# Nanobody variants against a Kribbella hemerythrin domain-containing protein

Target, hemerythrin domain-containing protein from Kribbella: MIKDLIDLVKQDHREVARLFDQLDRYRHRRPMLRPVLSTLLVAHDRAEEDVVYPRARDAGGAAGVGCRQREHLRTEDLLVRLGRADPDDAVFDSILTDLADRADHHFRREETEVLPALRDRLAEDQLVELAEPFIRSREHHFGERPGERRPTDLRRQAANIGLADVADLADNDLADLLRKLADE

Starting nanobody, numbered sequentially along the chain: EVQLVESGGGVVQPGGSLRLSCAASGFTSDNDLMYWYRQAAGIERELIASIFGTKVTSYVDSVKGRFTISRDNSENTMYLQMNSLRAEDTGLYYCARMRLLLDDDDDWDDDDVDYWGQGTLVTVSS

The two are predicted to dock like this:
């Protein structure tokens, strides 16, 4: 069977969960696996923001997508903090646990709410056609560090949340606004 | 079944260079996380470098700037270029693999299993 957009998103969720398990179980691997987790999760989240969320909003899920987008902002903030923490410190354990719990809840809500709404509105061949843009988006963002957002990323995130009238905000002001909204 | 074969080890003087290879069978994509470990006598294996895809790399501090990991997916081969070698780099070097992003093949039951090669010996002696 050809993998569609939904299959790819679910696959990424399982891979990220595997990395969280490795980071928890094998403390000596944390320095090497932390940048891998960060790269994978950032690229995955950007690809969802580029390809999944706009279509899920169009499918009638605007409020749910806004929540999921805010969750991305919070997990990215935790990834920045994880990158600064000493892997041997209890603070690292605390951040890692918080991040893993939030990612698990986020993935479950996407898989039970966002993705089914897409499957109800899009034909299977449309979902298959979206696989390539999703893969391209992940490749485009691969290697980006948490907290490094291009102006186009900021604008996409604002649109997914449903913010109006942000076109005139400077990029730094928009980034600050998005950070405040993630805390709510 | 994945099999990994390391090669390129040998005896070298301090300050010298070696290039290790890890030939992999059963790989056809850049969805895997690949690593190099080393093990000196009486010490646990030390993860020293990793590569995900072809461009996401990480190194422990003791080898940064001296070692470079790379990957050639057309040859299913990973490399470790080791420059400015020191006596403390002596050890048995292993490559390993963990599958992260799966292809269209849905058989992925061994998520936590690292596949290991047999190792290649590097001796840095003055």
């Amino acid at each position: 069977m050809i993998k569609d957009l939904i299959d790819l998103v679910k696959q990424d969720h399982r891979e990220v969960a595997r990395l969280f398990d490795q980071l928890d179980r094998y403390r000596h691997r944390r320095p090497m696996l932390r940048p891998v987790l960060s790269t994978l999760l950032v690229a995955h989240d950007r690809a969802e923001e580029d390809v999944v969320y706009p279509r899920a909003r169009d499918a009638g899920g605007a409020a749910g997508v806004g929540c999921r987008q805010r969750e991305h902002l919070r997990t990215e903030d935790l990834l920045v903090r994880l990158g600064r923490a000493d892997p041997d410190d209890a603070v690292f354990d605390s951040i890692l646990t918080d991040l893993a719990d939030r990612a698990d809840h986020h993935f479950r809500r996407e898989e039970t709410e966002v993705l089914p709404a897409l499957r109800d509105r899009l034909a299977e061949d449309q979902l298959v056609e979206l696989a390539e843009p999703f893969i391209r988006s992940r490749e485009h963002h691969f290697g980006e560090r948490p907290g490094e957002r291009r102006p186009t990323d900021l604008r996409r995130q604002a649109a997914n949340i449903g913010l109006a009238d942000v076109a005139d905000l400077a990029d730094n002001d928009l980034a600050d606004l998005l950070r405040k909204l993630a805390d709510e | 079944e994945v099999q990994l074969v390391e090669s390129g080890g040998g005896v070298v003087q301090p300050g010298g260079s070696l290039r290790l290879s890890c030939a992999a069978s059963g790989f056809t994509s850049d969805n895997d996380l690949m690593y190099w470990y080393r093990q000196a006598a009486g010490i646990e294996r030390e993860l020293i470098a990793s590569i995900f895809g072809t461009k996401v790399t990480s190194y422990v501090d003791s080898v940064k700037g001296r070692f470079t990991i790379s990957r050639d997916n057309s040859e299913n081969t990973m490399y470790l270029q080791m420059n400015s070698l020191r006596a403390e780099d002596t050890g048995l070097y292993y490559c390993a693999r963990m599958r992260l992003l799966l292809d269209d093949d849905d058989d992925w039951d061994d998520d936590d299993v690292d596949y290991w090669g047999q190792g290649t010996l590097v001796t840095v002696s003055s």

All structures and binding effects described here are computed predictions rather than measurements.

## Step 1: Asp112 to Asn

Changing Asp112 to Asn in the binder's CDR3 is predicted to be harmless, ranking about level with the start. Neither side chain keeps a steady contact with the target, so removing this charge probably matters little. Elsewhere, binder Met98 loses its contact with target Gln22. The start remains the running best.

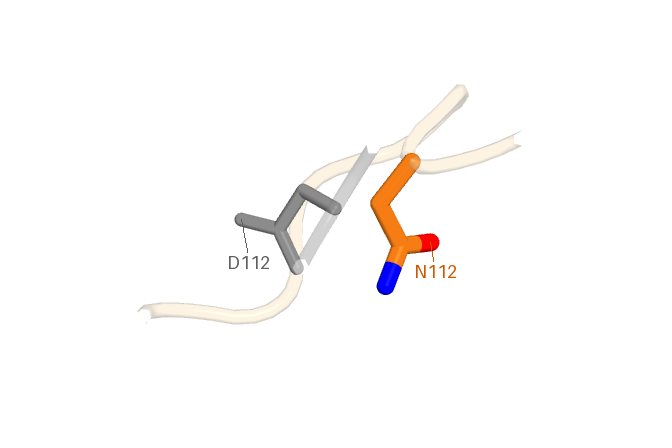
Asp112 to Asn, with the old binder laid onto the new pose, the old side chain gray and the new orange; target residues, blue in other close-ups, are too distant to draw. Here and below, any dashes link polar atoms that lie close in one sampled model; the text counts only contacts that most of the models share.

## Step 2: Tyr59 to Met

Tyr59 to Met, in CDR2, ranks lower and is dropped. The tyrosine has no lasting contact with the target, yet the variant cannot be placed reliably. The contacts do not explain this loss.

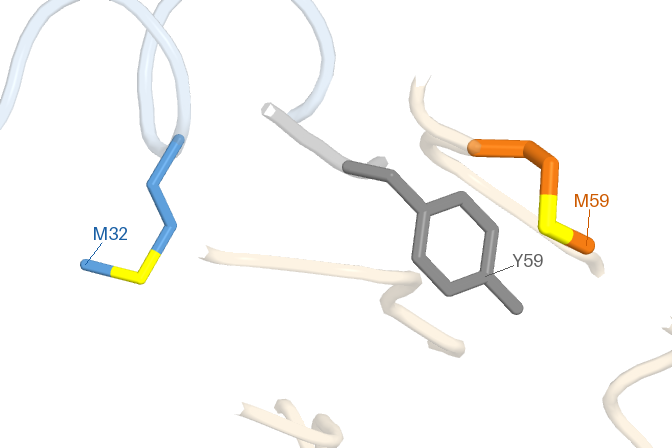
Tyr59 to Met, shown with target Met32.

## Step 3: Leu33 to Phe

In CDR1, Leu33 to Phe is predicted to be harmful. The binder's leucine rests against target Val36, whereas the phenylalanine variant has no dependable pose. Both side chains are hydrophobic, so the larger, rigid ring may simply fit poorly. Leucine stays.

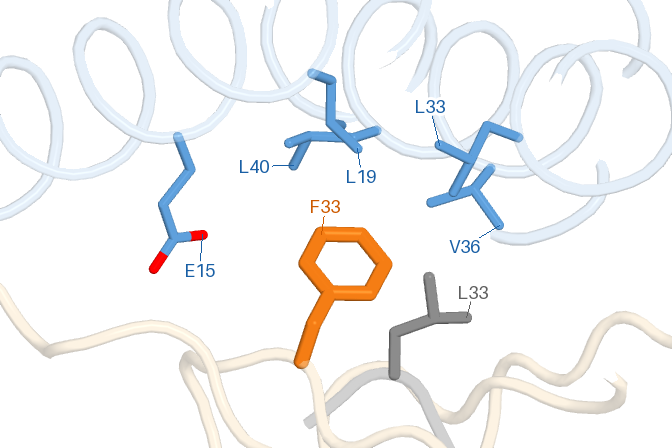
Binder Leu33 to Phe among target Glu15, Leu19, Leu33, Val36 and Leu40.

## Step 4: Asn31 to Arg

With Asn31 to Arg in CDR1, the design ranks higher and becomes the running best. Asparagine makes no steady contact, but the longer, positively charged arginine forms salt bridges with target Asp12 and Glu15, about a helical turn apart. Pairing with this acidic patch appears to outweigh the nearby positive charge of target Arg138. Binder Lys55 also gains contact with target Phe142, which may contribute.

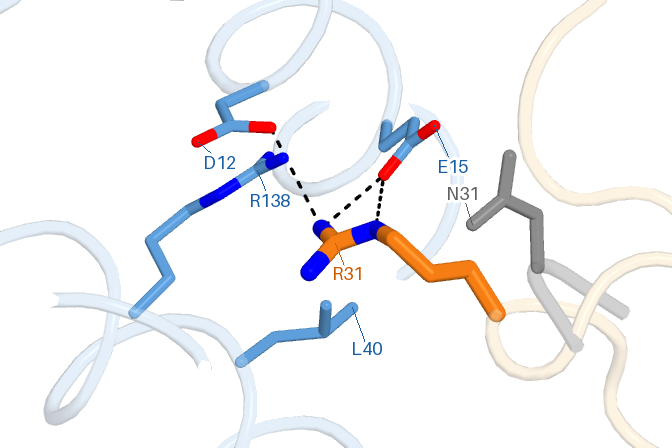
Asn31 to Arg, with target Asp12, Glu15, Leu40 and Arg138.

## Step 5: Val56 to Ile and Trp108 to Leu

Together, Val56 to Ile in CDR2 and Trp108 to Leu in CDR3 are predicted to be helpful, and both enter the running best. Isoleucine lies against target Pro35, Thr39 and Phe142, as valine does, and its extra carbon may fill this largely nonpolar patch better. Trp108 leans on target Arg18, which the smaller leucine only grazes. Binder Phe52 meanwhile loses contact with target Thr39. Neither change is tested alone, so the gain cannot be assigned to either.

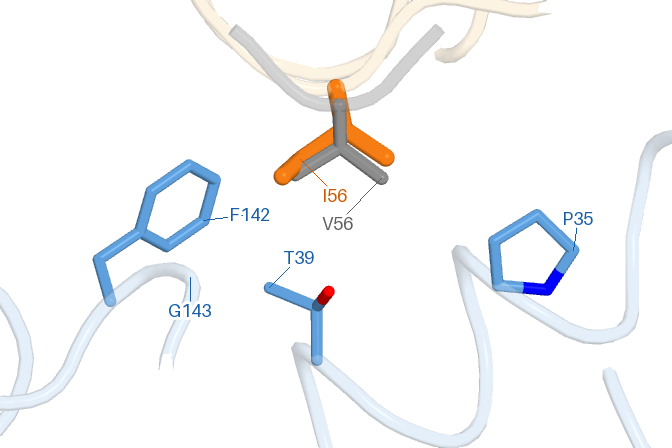
Val56 to Ile beside target Pro35, Thr39, Phe142 and Gly143.

## Step 6: Arg31 to Leu

Arg31 to Leu in CDR1 ranks far lower than the running best. Leucine cannot form arginine's salt bridges with target Asp12 and Glu15, and no reliable pose emerges. An uncharged, greasy side chain seems a poor partner for these carboxylates, and Arg31 is kept.

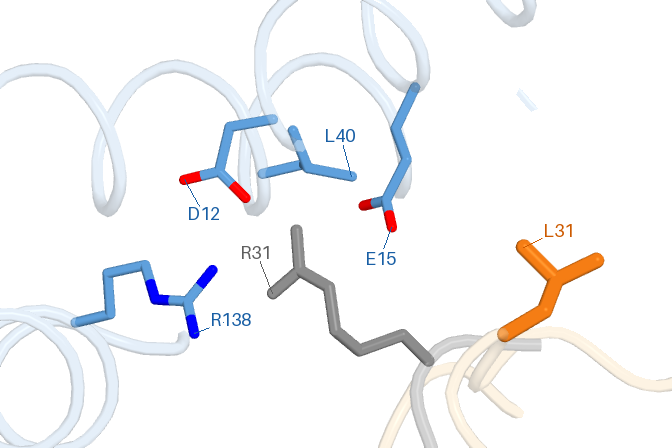
Arg31 to Leu, laid onto the earlier design's pose, with target Asp12, Glu15, Leu40 and Arg138.

## Step 7: Ile56 to Arg

The CDR2 change Ile56 to Arg is predicted to be very harmful. Isoleucine sits against target Pro35, Thr39 and Phe142, while the arginine variant's placement is uncertain. These target residues offer no opposite charge, so burying a long, charged side chain among them is probably costly. Ile56 remains.

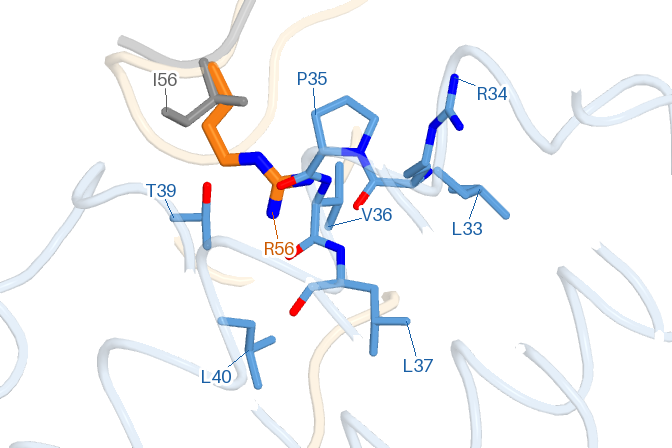
Ile56 to Arg, laid onto the earlier design's pose, with target residues including Arg34, Pro35, Val36 and Thr39.

## Step 8: Leu33 to Arg and Phe52 to Tyr

Combining Leu33 to Arg in CDR1 with Phe52 to Tyr in CDR2 ranks far lower, and neither is carried forward. In the running best, binder Leu33 brushes target Leu33 and Val36, and binder Phe52 nestles against target Val36, Leu40 and Phe142. The variant has no trustworthy pose. Adding a charge and a hydroxyl near this hydrophobic surface is a plausible cause, though their effects cannot be separated.

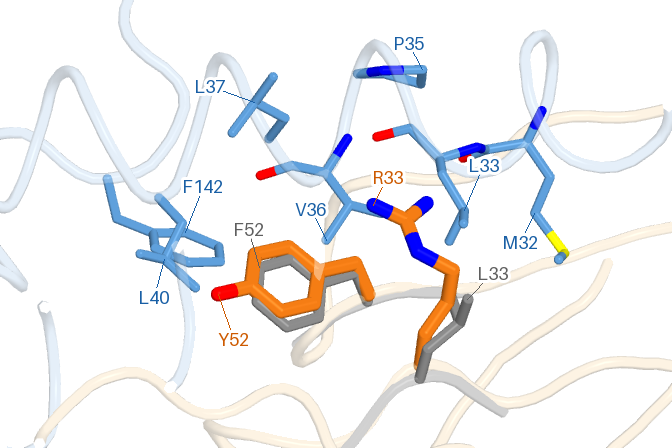
Leu33 to Arg and Phe52 to Tyr, laid onto the earlier design's pose, with target residues including Leu33, Val36, Leu40 and Phe142.

## Step 9: Arg31 to Thr

Back in CDR1, Arg31 to Thr is predicted to be strongly harmful and is set aside. The salt bridges to target Asp12 and Glu15 are no longer possible, and the binder cannot be confidently positioned. Threonine is polar but short and neutral, suggesting that polarity cannot replace reach and charge.

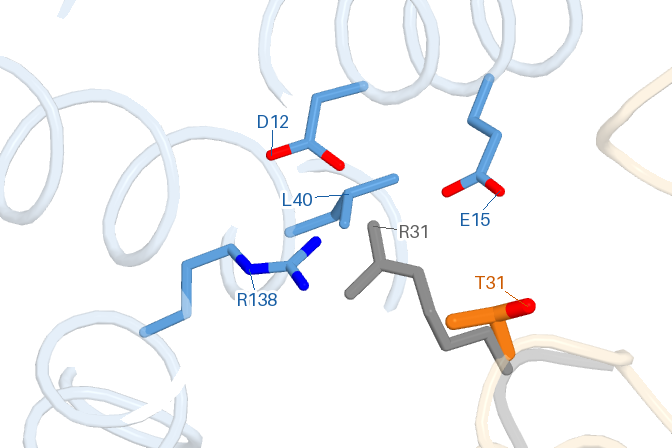
Arg31 to Thr near target Asp12, Glu15, Leu40 and Arg138.

## Step 10: Arg31 to Phe

At the same position, Arg31 to Phe ranks far lower. The ring supplies bulk but no charge to pair with target Asp12 and Glu15, and the pose is again uncertain. Arginine stays, having outranked asparagine, leucine, threonine and phenylalanine, which points to its salt bridges as the likely advantage.

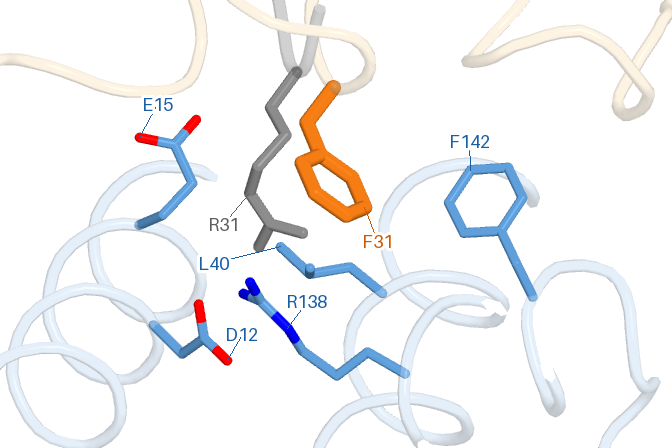
Arg31 to Phe, with target Asp12, Glu15, Leu40, Arg138 and Phe142.

## Step 11: Asp114 to Glu

Asp114 to Glu in CDR3 is predicted to be harmless, with about the same rank. Either acid forms a salt bridge with Arg29 in a target helix, so the pairing seems to tolerate the added length. The running best retains Asp114.

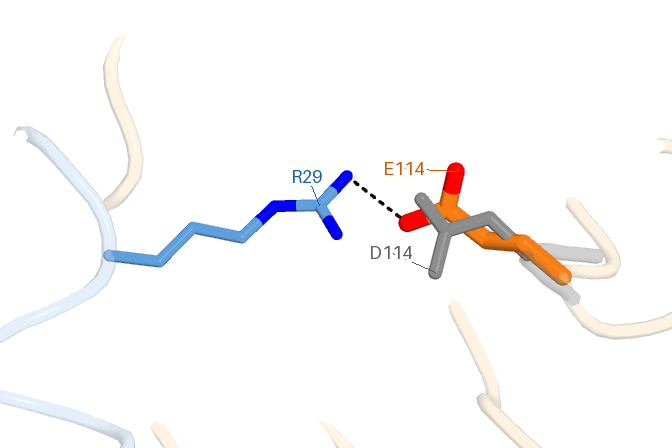
Asp114 to Glu beside target Arg29.

## Step 12: Leu33 to Lys

Changing the binder's Leu33 to Lys in CDR1 ranks far lower. Leucine's light contact with target Leu33 and Val36 gives way to an unreliable pose. This time the charge arrives without another change, supporting the inference that it is unwelcome beside these nonpolar residues. Leucine is retained.

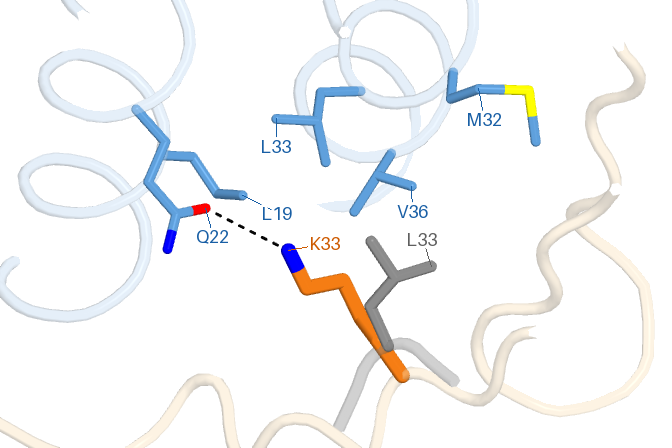
Binder Leu33 to Lys among target Leu19, Gln22, Met32, Leu33 and Val36.

## Step 13: Phe52 to Trp and Ser58 to Ile

The CDR2 pair Phe52 to Trp and Ser58 to Ile is predicted to be very harmful, and both are discarded. Beforehand, Phe52 contacts target Val36, Leu40 and Phe142, and Ser58 just reaches target Pro31. Afterwards there is no convincing pose. Tryptophan may be too large for its site, but the branched isoleucine could also be responsible.

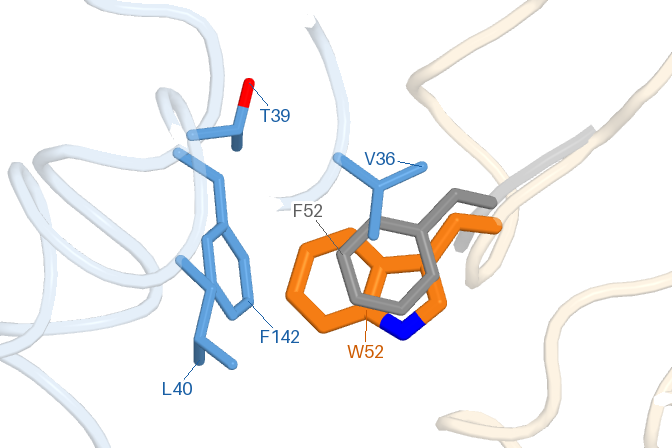
Phe52 to Trp, with target Val36, Thr39, Leu40 and Phe142.

## Step 14: Ser58 to Tyr

Ser58 to Tyr in CDR2 ranks higher and joins the running best. Where serine only skims target Pro31, tyrosine lies against both Pro31 and Met32. Aromatic rings pair well with proline and methionine, so broader coverage of this helical surface probably explains the gain.

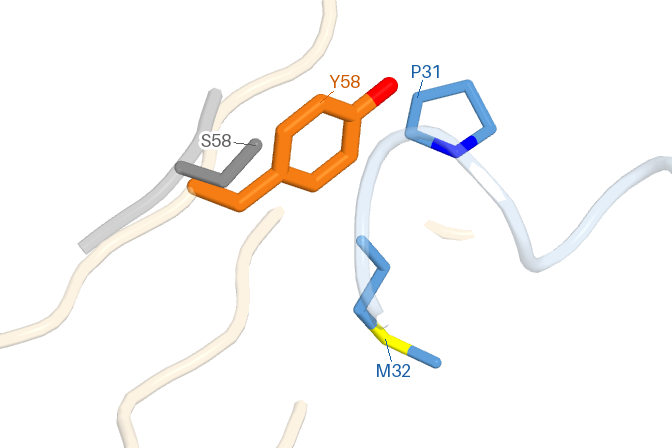
Ser58 to Tyr beside target Pro31 and Met32.

## Step 15: Ser50 to Gln

Also in CDR2, Ser50 to Gln is predicted to be harmful. Glutamine preserves serine's contact with target Met32 and adds a hydrogen bond to its backbone, but binder Leu33 loses its own contact with Met32. The longer side chain may disturb neighbouring packing by more than the hydrogen bond repays. Ser50 stays.

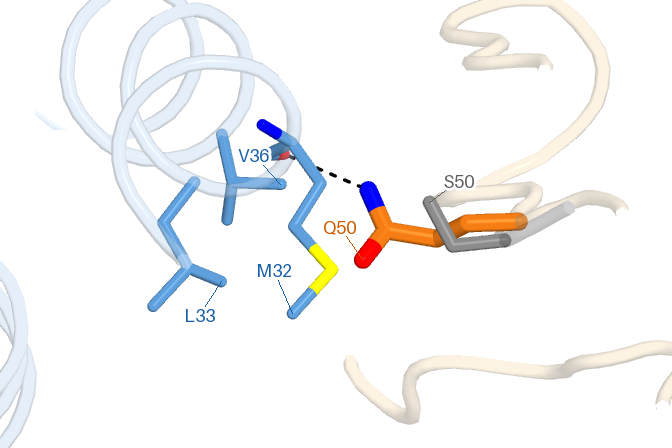
Ser50 to Gln, with target Met32, Leu33 and Val36.

## The best design

Overall best sequence: EVQLVESGGGVVQPGGSLRLSCAASGFTSDRDLMYWYRQAAGIERELIASIFGTKITYYVDSVKGRFTISRDNSENTMYLQMNSLRAEDTGLYYCARMRLLLDDDDDLDDDDVDYWGQGTLVTVSS

This design carries Asn31 to Arg, Val56 to Ile, Ser58 to Tyr and Trp108 to Leu. It ranks far higher than the start, and its interface is predicted with moderate confidence.

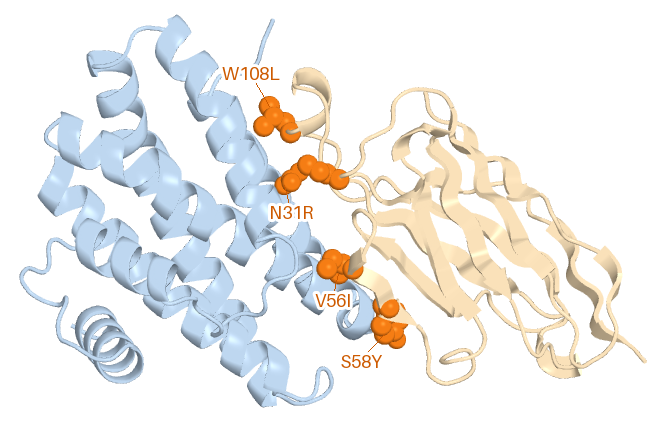
The whole final complex, with the target pale blue, the binder pale orange and side chains that differ from the start as orange spheres.

## What this target wants from a binder

The predictions favor hydrophobic packing supported by matched charges. Binder position 31 does best with arginine, long and positive, reaching target Asp12 and Glu15. At position 114, either acidic side chain pairs with target Arg29.

In CDR2, the favored design sets Phe52 against target Val36, Leu40 and Phe142, aliphatic Ile56 against Pro35, Thr39 and Phe142, and aromatic Tyr58 against Pro31 and Met32. Binder Leu33, Tyr35, Leu47 and the small Ser50 also gather around target Met32. Binder Lys55 hydrogen-bonds to the backbone of target Phe142, while CDR3 Leu100, Leu101 and Leu102 cover target Gln11, Glu15, Arg18 and Leu19, although no step varies that lysine or those leucines.

The predictions disfavor neutral side chains at binder position 31, positive charge at 33 or 56, phenylalanine at 33, glutamine at 50 and methionine at 59. Tyrosine and tryptophan at 52 also warrant caution, though each is tested only alongside another change.